# Minibinder edits against a Vibrio iron-binding protein

The binder covers a mostly helical surface on the iron-binding protein of a Vibrio ferric iron ABC transporter. A hydrophobic patch lies at its center, with acidic side chains along one edge and a short loop along another.

Target sequence: MCFNEAVAKQLDLPKPTSWEDLTNPVYQGHIAMPNPASSGTGYMQVSAWLQNMGEDKGWDYMADLHKNIAHYTHSGSKPCVQAGMGEVAIGISMASRGAKLKTQGAPLAVITPEGIGWESEAVG

Starting 64-residue minibinder: MSEEDREFEREVEEYLRELADRGEVTFSESWRAVKRKFGLRSRRQRQIAIRVVAEFLIEELNRQ

This is the structural model for those sequences.
Amino acid sequence: MCFNEAVAKQLDLPKPTSWEDLTNPVYQGHIAMPNPASSGTGYMQVSAWLQNMGEDKGWDYMADLHKNIAHYTHSGSKPCVQAGMGEVAIGISMASRGAKLKTQGAPLAVITPEGIGWESEAVG
Amino acid sequence: MSEEDREFEREVEEYLRELADRGEVTFSESWRAVKRKFGLRSRRQRQIAIRVVAEFLIEELNRQ
Repeated sequence: MCFNEAVAKQLDLPKPTSWEDLTNPVYQGHIAMPNPASSGTGYMQVSAWLQNMGEDKGWDYMADLHKNIAHYTHSGSKPCVQAGMGEVAIGISMASRGAKLKTQGAPLAVITPEGIGWESEAVG
Repeated sequence: MSEEDREFEREVEEYLRELADRGEVTFSESWRAVKRKFGLRSRRQRQIAIRVVAEFLIEELNRQ
């Protein structure tokens, strides 16, 4: 995930250390995510949560996370771009996207909580 | 996406609406019901079902 430290400071948002931290109500309206129905990145993120948390907990997690989502994006790259621009504090994305934007000067911290790092089902 | 895949997508979506019409169920319960109904024997069917359930989750929660 991409975390804009400048926006987070202004909004008094804690730096998340896990996926589960994103369900804290303090993040309400501050998270952007790729829509899993229309985005391959969104699908891969959902698939990773289902694999790592188990399917029952993964779906429940997504329902809780939804309460904090400002919007779902059609493009997998948009959430990190929006976080870099300060439109949201957090952009859910693949780690490689955040790393690229950070090297281009965006005020982002790239956070990769344990159990997520790539296409997700490779560990098997 | 093949015609077979789109028909499968519509069948899953229709079944989810059916479950919702009968009463409130959690999304994990809906997922278990979809797996039982359709088997999800292939990786492709499983991928389609995940996308449809996720879309349904977003739409249903937005009504609240």

Target residues are always marked as such; all others are the binder's. Helix 3 of the binder runs from target Y43, across target W59 and the loop at target P36 and A37, to target H66. Helix 2 meets target E55 and D56, with K35 and R32 forming the respective salt bridges.

All structures and outcomes here come from computation, with no experimental measurement. Each candidate is built on the running best and compared with it.

## F27→N + L57→M + I58→T

The calculation strongly disfavors this candidate. N27 remains peripheral, M57 trades target M62 for target W59, and T58 keeps target Y72 but loses target P36. Reduced hydrophobic cover of the loop may contribute.

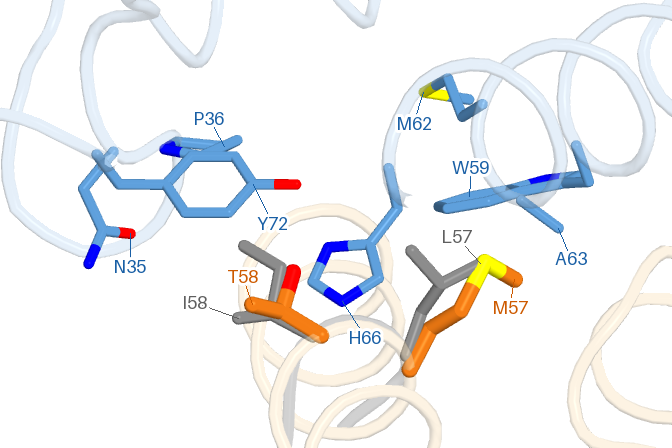
I58→T and L57→M near target P36, W59 and Y72, with old side chains gray, new ones orange and target residues blue. Here and below, any dashes link polar atoms that lie close in one sampled model; the text counts only contacts that most of the models share.

## I50→R + I58→V + L61→V

These edits are heavily disfavored. R50 pairs with target E55 but gives up packing on target Y43 and W59, while V61 loses target A63. The pose shifts and R32's salt bridge breaks, suggesting that a new ion pair poorly replaces central packing.

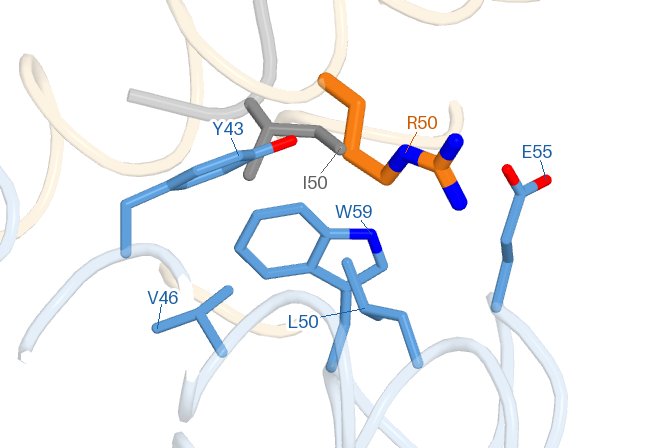
I50→R among target Y43, L50, E55 and W59.

## Q47→L + A54→M + E55→L

The calculation goes firmly against this set and finds no reliable binding arrangement. Methionine may crowd the space A54 occupies against target P36 and W59, but there are no dependable contacts to confirm it.

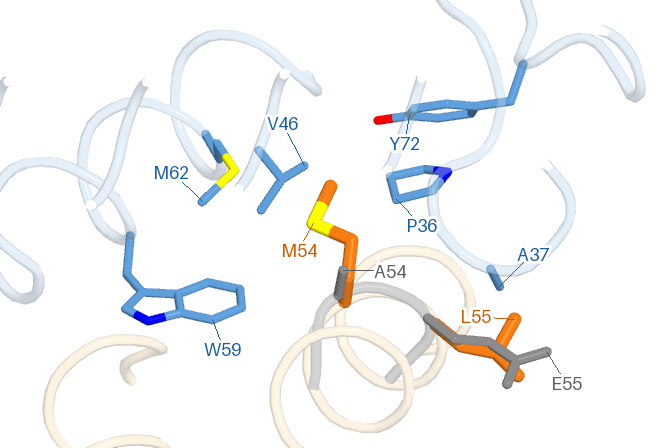
A54→M and E55→L near target P36, A37 and W59.

## F27→Y + L57→A + L61→V

This candidate is disfavored. Y27 settles against target W59, M62 and A63, but A57 loses steady contact, V61 loses target A63, and N62's hydrogen bond to target H66 disappears. Shortening both leucines probably outweighs the added aromatic packing.

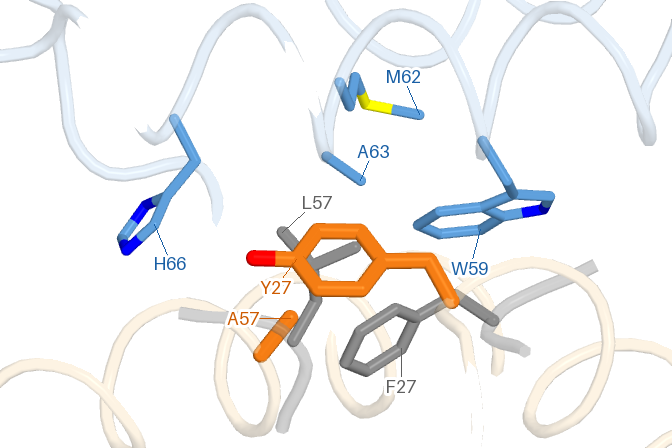
F27→Y and L57→A beside target W59, M62 and A63.

## A54→V + E55→G + L57→F

The calculation disfavors this combination. V54 keeps alanine's partners, G55 only grazes target A37, and F57 finds no lasting contact. I58 and L61 also lose packing, so the bulkier residues may seat helix 3 less well.

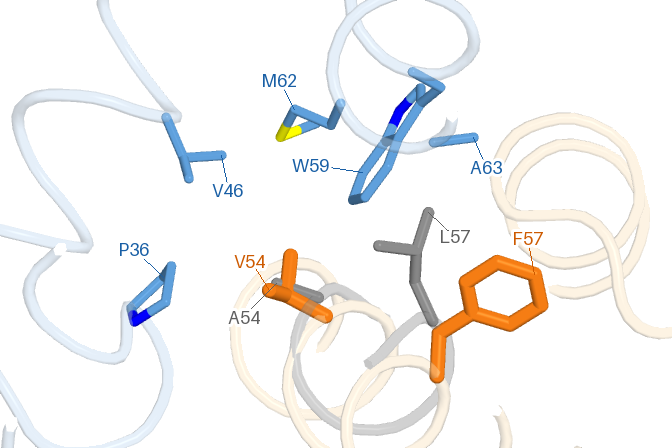
A54→V and L57→F near target P36, W59 and M62.

## V53→I + E55→Q + I58→M

Although conservative, these edits are strongly disfavored. I53 still meets target W59, Q55 still meets target A37, and M58 adds target H66 to isoleucine's partners. The contacts do not explain the loss.

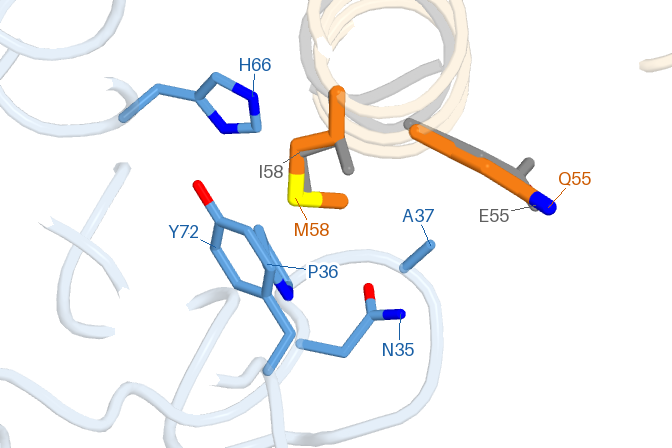
I58→M and E55→Q beside target P36, A37, H66 and Y72.

## F27→P + Q47→E + V53→T

The calculation favors this candidate, which becomes the running best with all three edits. P27 rests on target W59, which F27 only brushed, while E47 and T53 retain target Y43 and W59, respectively. R51 gains a hydrogen bond to the backbone of target P36. Proline often suits the start of a helix and may help here, but no edit is isolated.

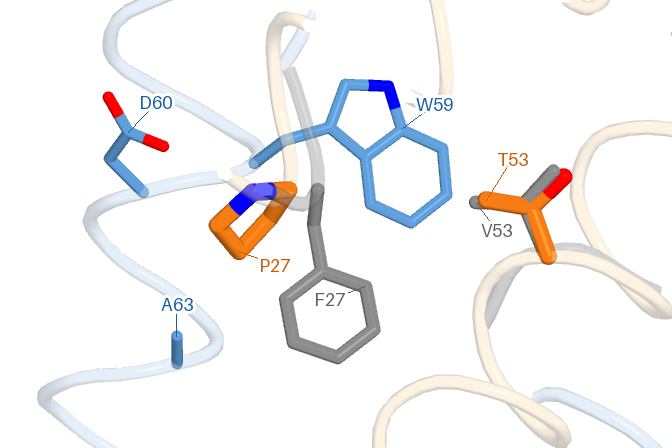
F27→P and V53→T near target W59, D60 and A63.

## D21→R + E55→Q + L57→I

The calculation is about neutral, so the running best stands. Position 21 stays off the interface, Q55 keeps target A37, and I57 exchanges target A63 for target W59 and M62. Added packing elsewhere may offset the loss of R51's bond to target P36.

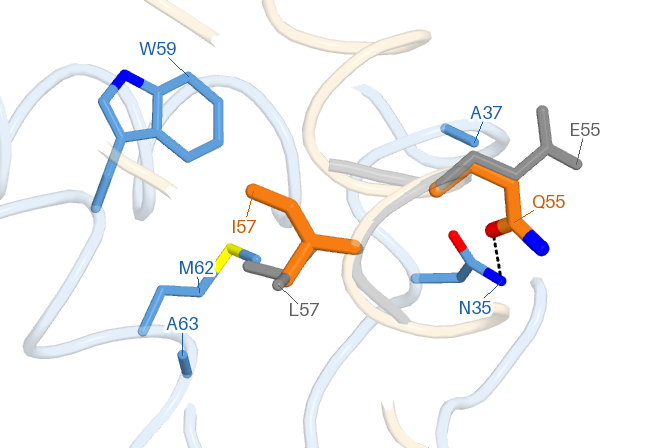
L57→I and E55→Q near target A37, W59, M62 and A63.

## A54→L + E55→Y + N62→T

This set is sharply disfavored. L54 reaches more partners, including target V46 and M62, yet I50 loses target L50 and R51 loses its backbone bond. Y55 and T62 make only glancing contact. Leucine may wedge the helix away from its other anchors.

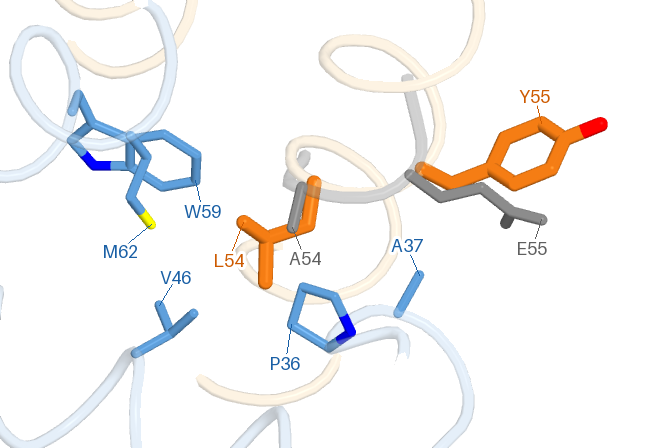
A54→L and E55→Y among target P36, A37, V46 and W59.

## K35→R + I58→T + N62→D

Here the calculation disfavors the edits. R35 preserves the salt bridge to target E55, and D62 the hydrogen bond to target H66. Threonine at 58 again loses target P36, making that small, polar side chain a plausible cause.

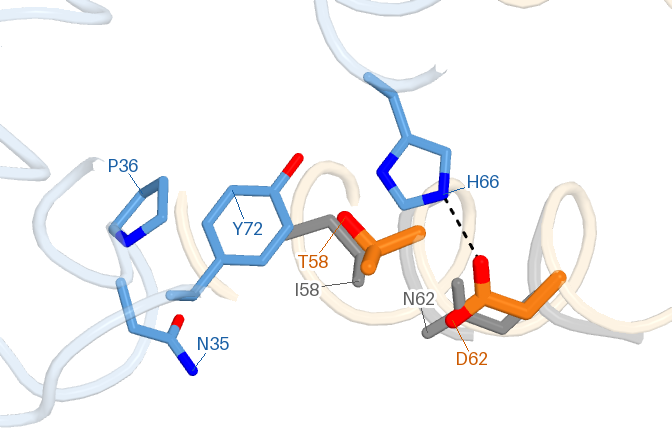
I58→T and N62→D beside target P36, H66 and Y72.

## D21→R + T26→G + E55→Q

This candidate is favored, and all three edits carry forward into the new running best. R21 remains off the interface, G26 gives up a faint contact with target D60, and Q55 keeps target A37. The contacts offer no explanation. The earlier neutral candidate shares D21→R + E55→Q, so the difference lies in having G26, retaining L57, or both.

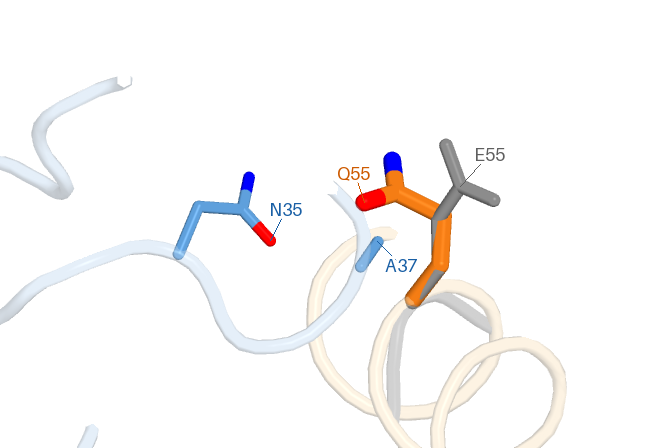
E55→Q next to target N35 and A37.

## K35→R + R51→G + L61→M

The calculation weighs heavily against these edits. R35 and M61 keep their predecessors' partners, but G51 loses arginine's hydrogen bonds to the backbone of target P36 and A37 and its packing on target Y43. Losing that anchor is the likeliest cause, and glycine also tends to destabilize helices.

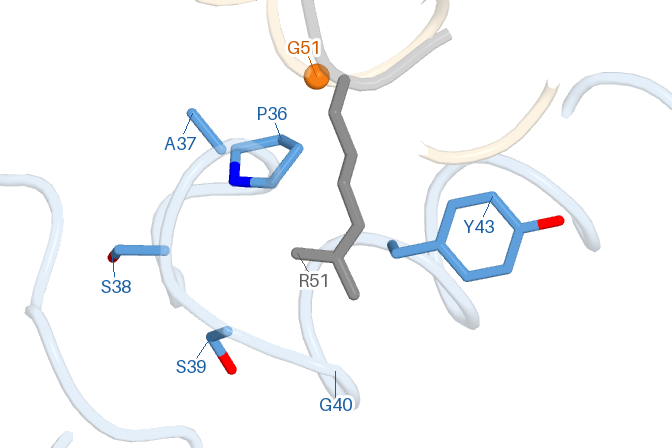
R51→G beside target P36, A37 and Y43.

## K35→E + A54→S + N62→S

This set is neither favored nor disfavored, and is not kept. S54 fits against target P36 and W59 as alanine does, and S62 still bonds to target H66. E35 replaces a salt bridge with a like charge near target E55, which suggests the bridge is dispensable.

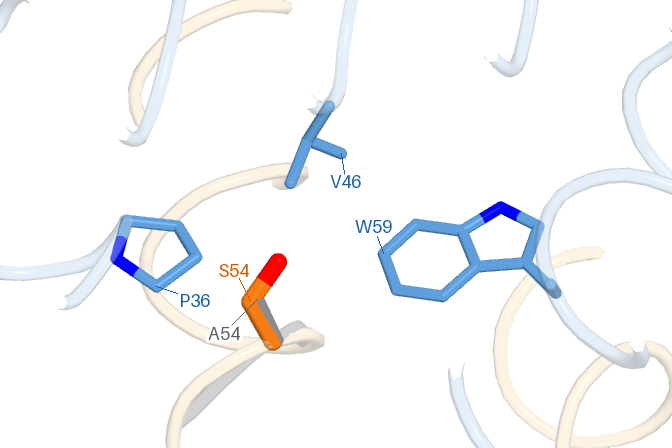
A54→S near target P36, V46 and W59.

## S28→R + E47→R + N62→R

The calculation sees little difference, leaving the running best in place. R28 forms salt bridges with target D56 and D60, and R47 still lies against target Y43. The bonds from position 62 to target H66 and from R51 to target P36 are lost, so gains and losses may cancel.

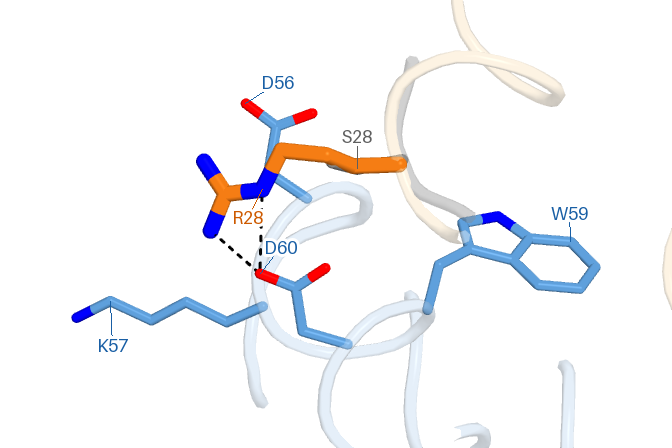
S28→R facing target D56 and D60.

## R32→N + E47→L + R51→F

Strongly disfavored by the calculation, this candidate has no trustworthy docked structure. The edits remove the charge that pairs with target D56 and the side chain that hydrogen-bonds to the target loop. Either could matter, as could L47, which also appears in the earlier candidate without a reliable pose.

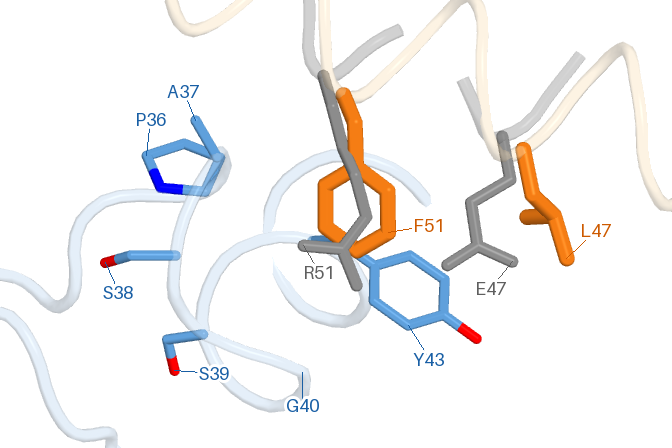
R51→F and E47→L near target P36, A37 and Y43.

## E47→Y + R51→I + Q55→Y

These edits are disfavored by a wide margin. Y47 and I51 still touch target Y43, and I51 and Y55 touch target A37, but isoleucine's side chain cannot donate hydrogen bonds. Packing alone seems insufficient at the loop.

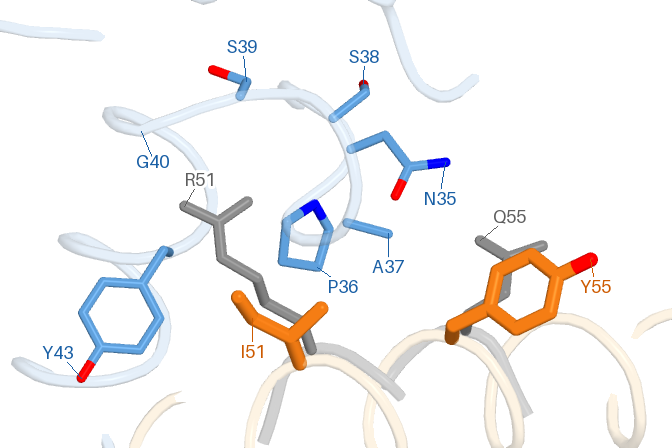
R51→I and Q55→Y beside target P36, A37 and Y43.

## E47→W + I50→L + L61→F

The calculation strongly disfavors this combination. W47 and F61 keep the existing partners, while the binder's L50 trades target W59 for target V46. R51 loses its bond to target P36 and L57 loses target A63, hinting that the altered shapes disturb how helix 3 sits.

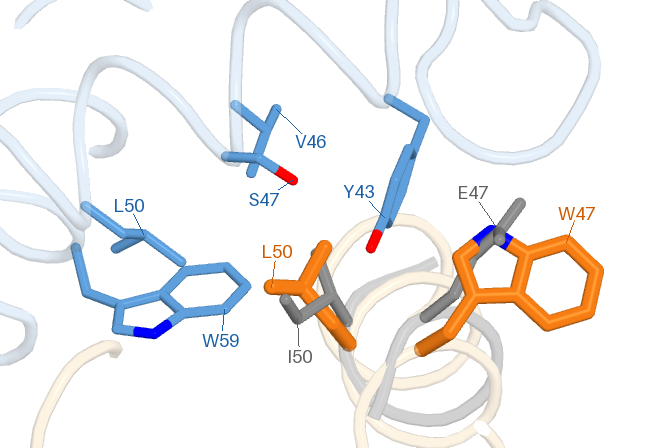
I50→L and E47→W among target Y43, V46 and W59.

## The resulting design and what the target wants

The best design carries D21→R + T26→G + F27→P + Q47→E + V53→T + E55→Q. The calculation strongly favors it over the start and predicts its interface with confidence.

Final sequence: MSEEDREFEREVEEYLRELARRGEVGPSESWRAVKRKFGLRSRRQREIAIRVTAQFLIEELNRQ

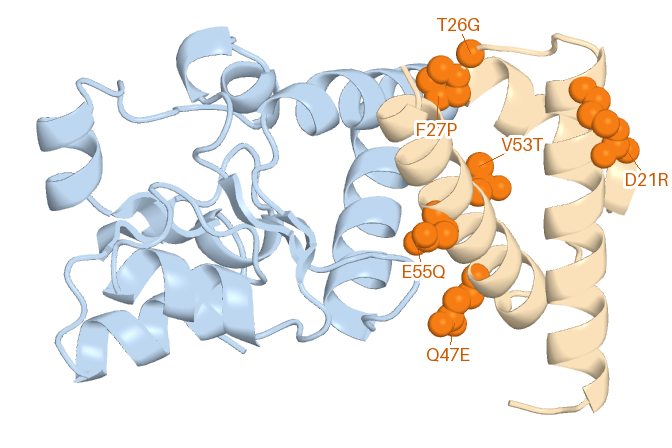
The final complex, with the target pale blue, the binder pale orange and side chains that differ from the start as orange spheres.

Because edits come in groups, preferences at single positions are inferences. The predictions favor an aliphatic face on helix 3: I50 against target Y43, L50 and W59, I58 against target P36 and Y72, and L61 against target A63 and H66. Every candidate that changes one of these fares worse. Position 57 accepts leucine or isoleucine, while position 54 appears to need a small residue such as alanine or serine.

R51 looks like the main polar anchor, bonding to the target loop's backbone. Positions 47 and 55 do best with flexible polar side chains. On helix 2, the favored design has P27 and W31 against target W59, and R32 paired with target D56. Positions 28, 35 and 62 appear more tolerant, and extra salt bridges bring no net predicted gain.

The predictions argue against bulk at 54, leucine or aromatic residues at 47 and 55, replacing R51, and trading central hydrophobic packing for charge.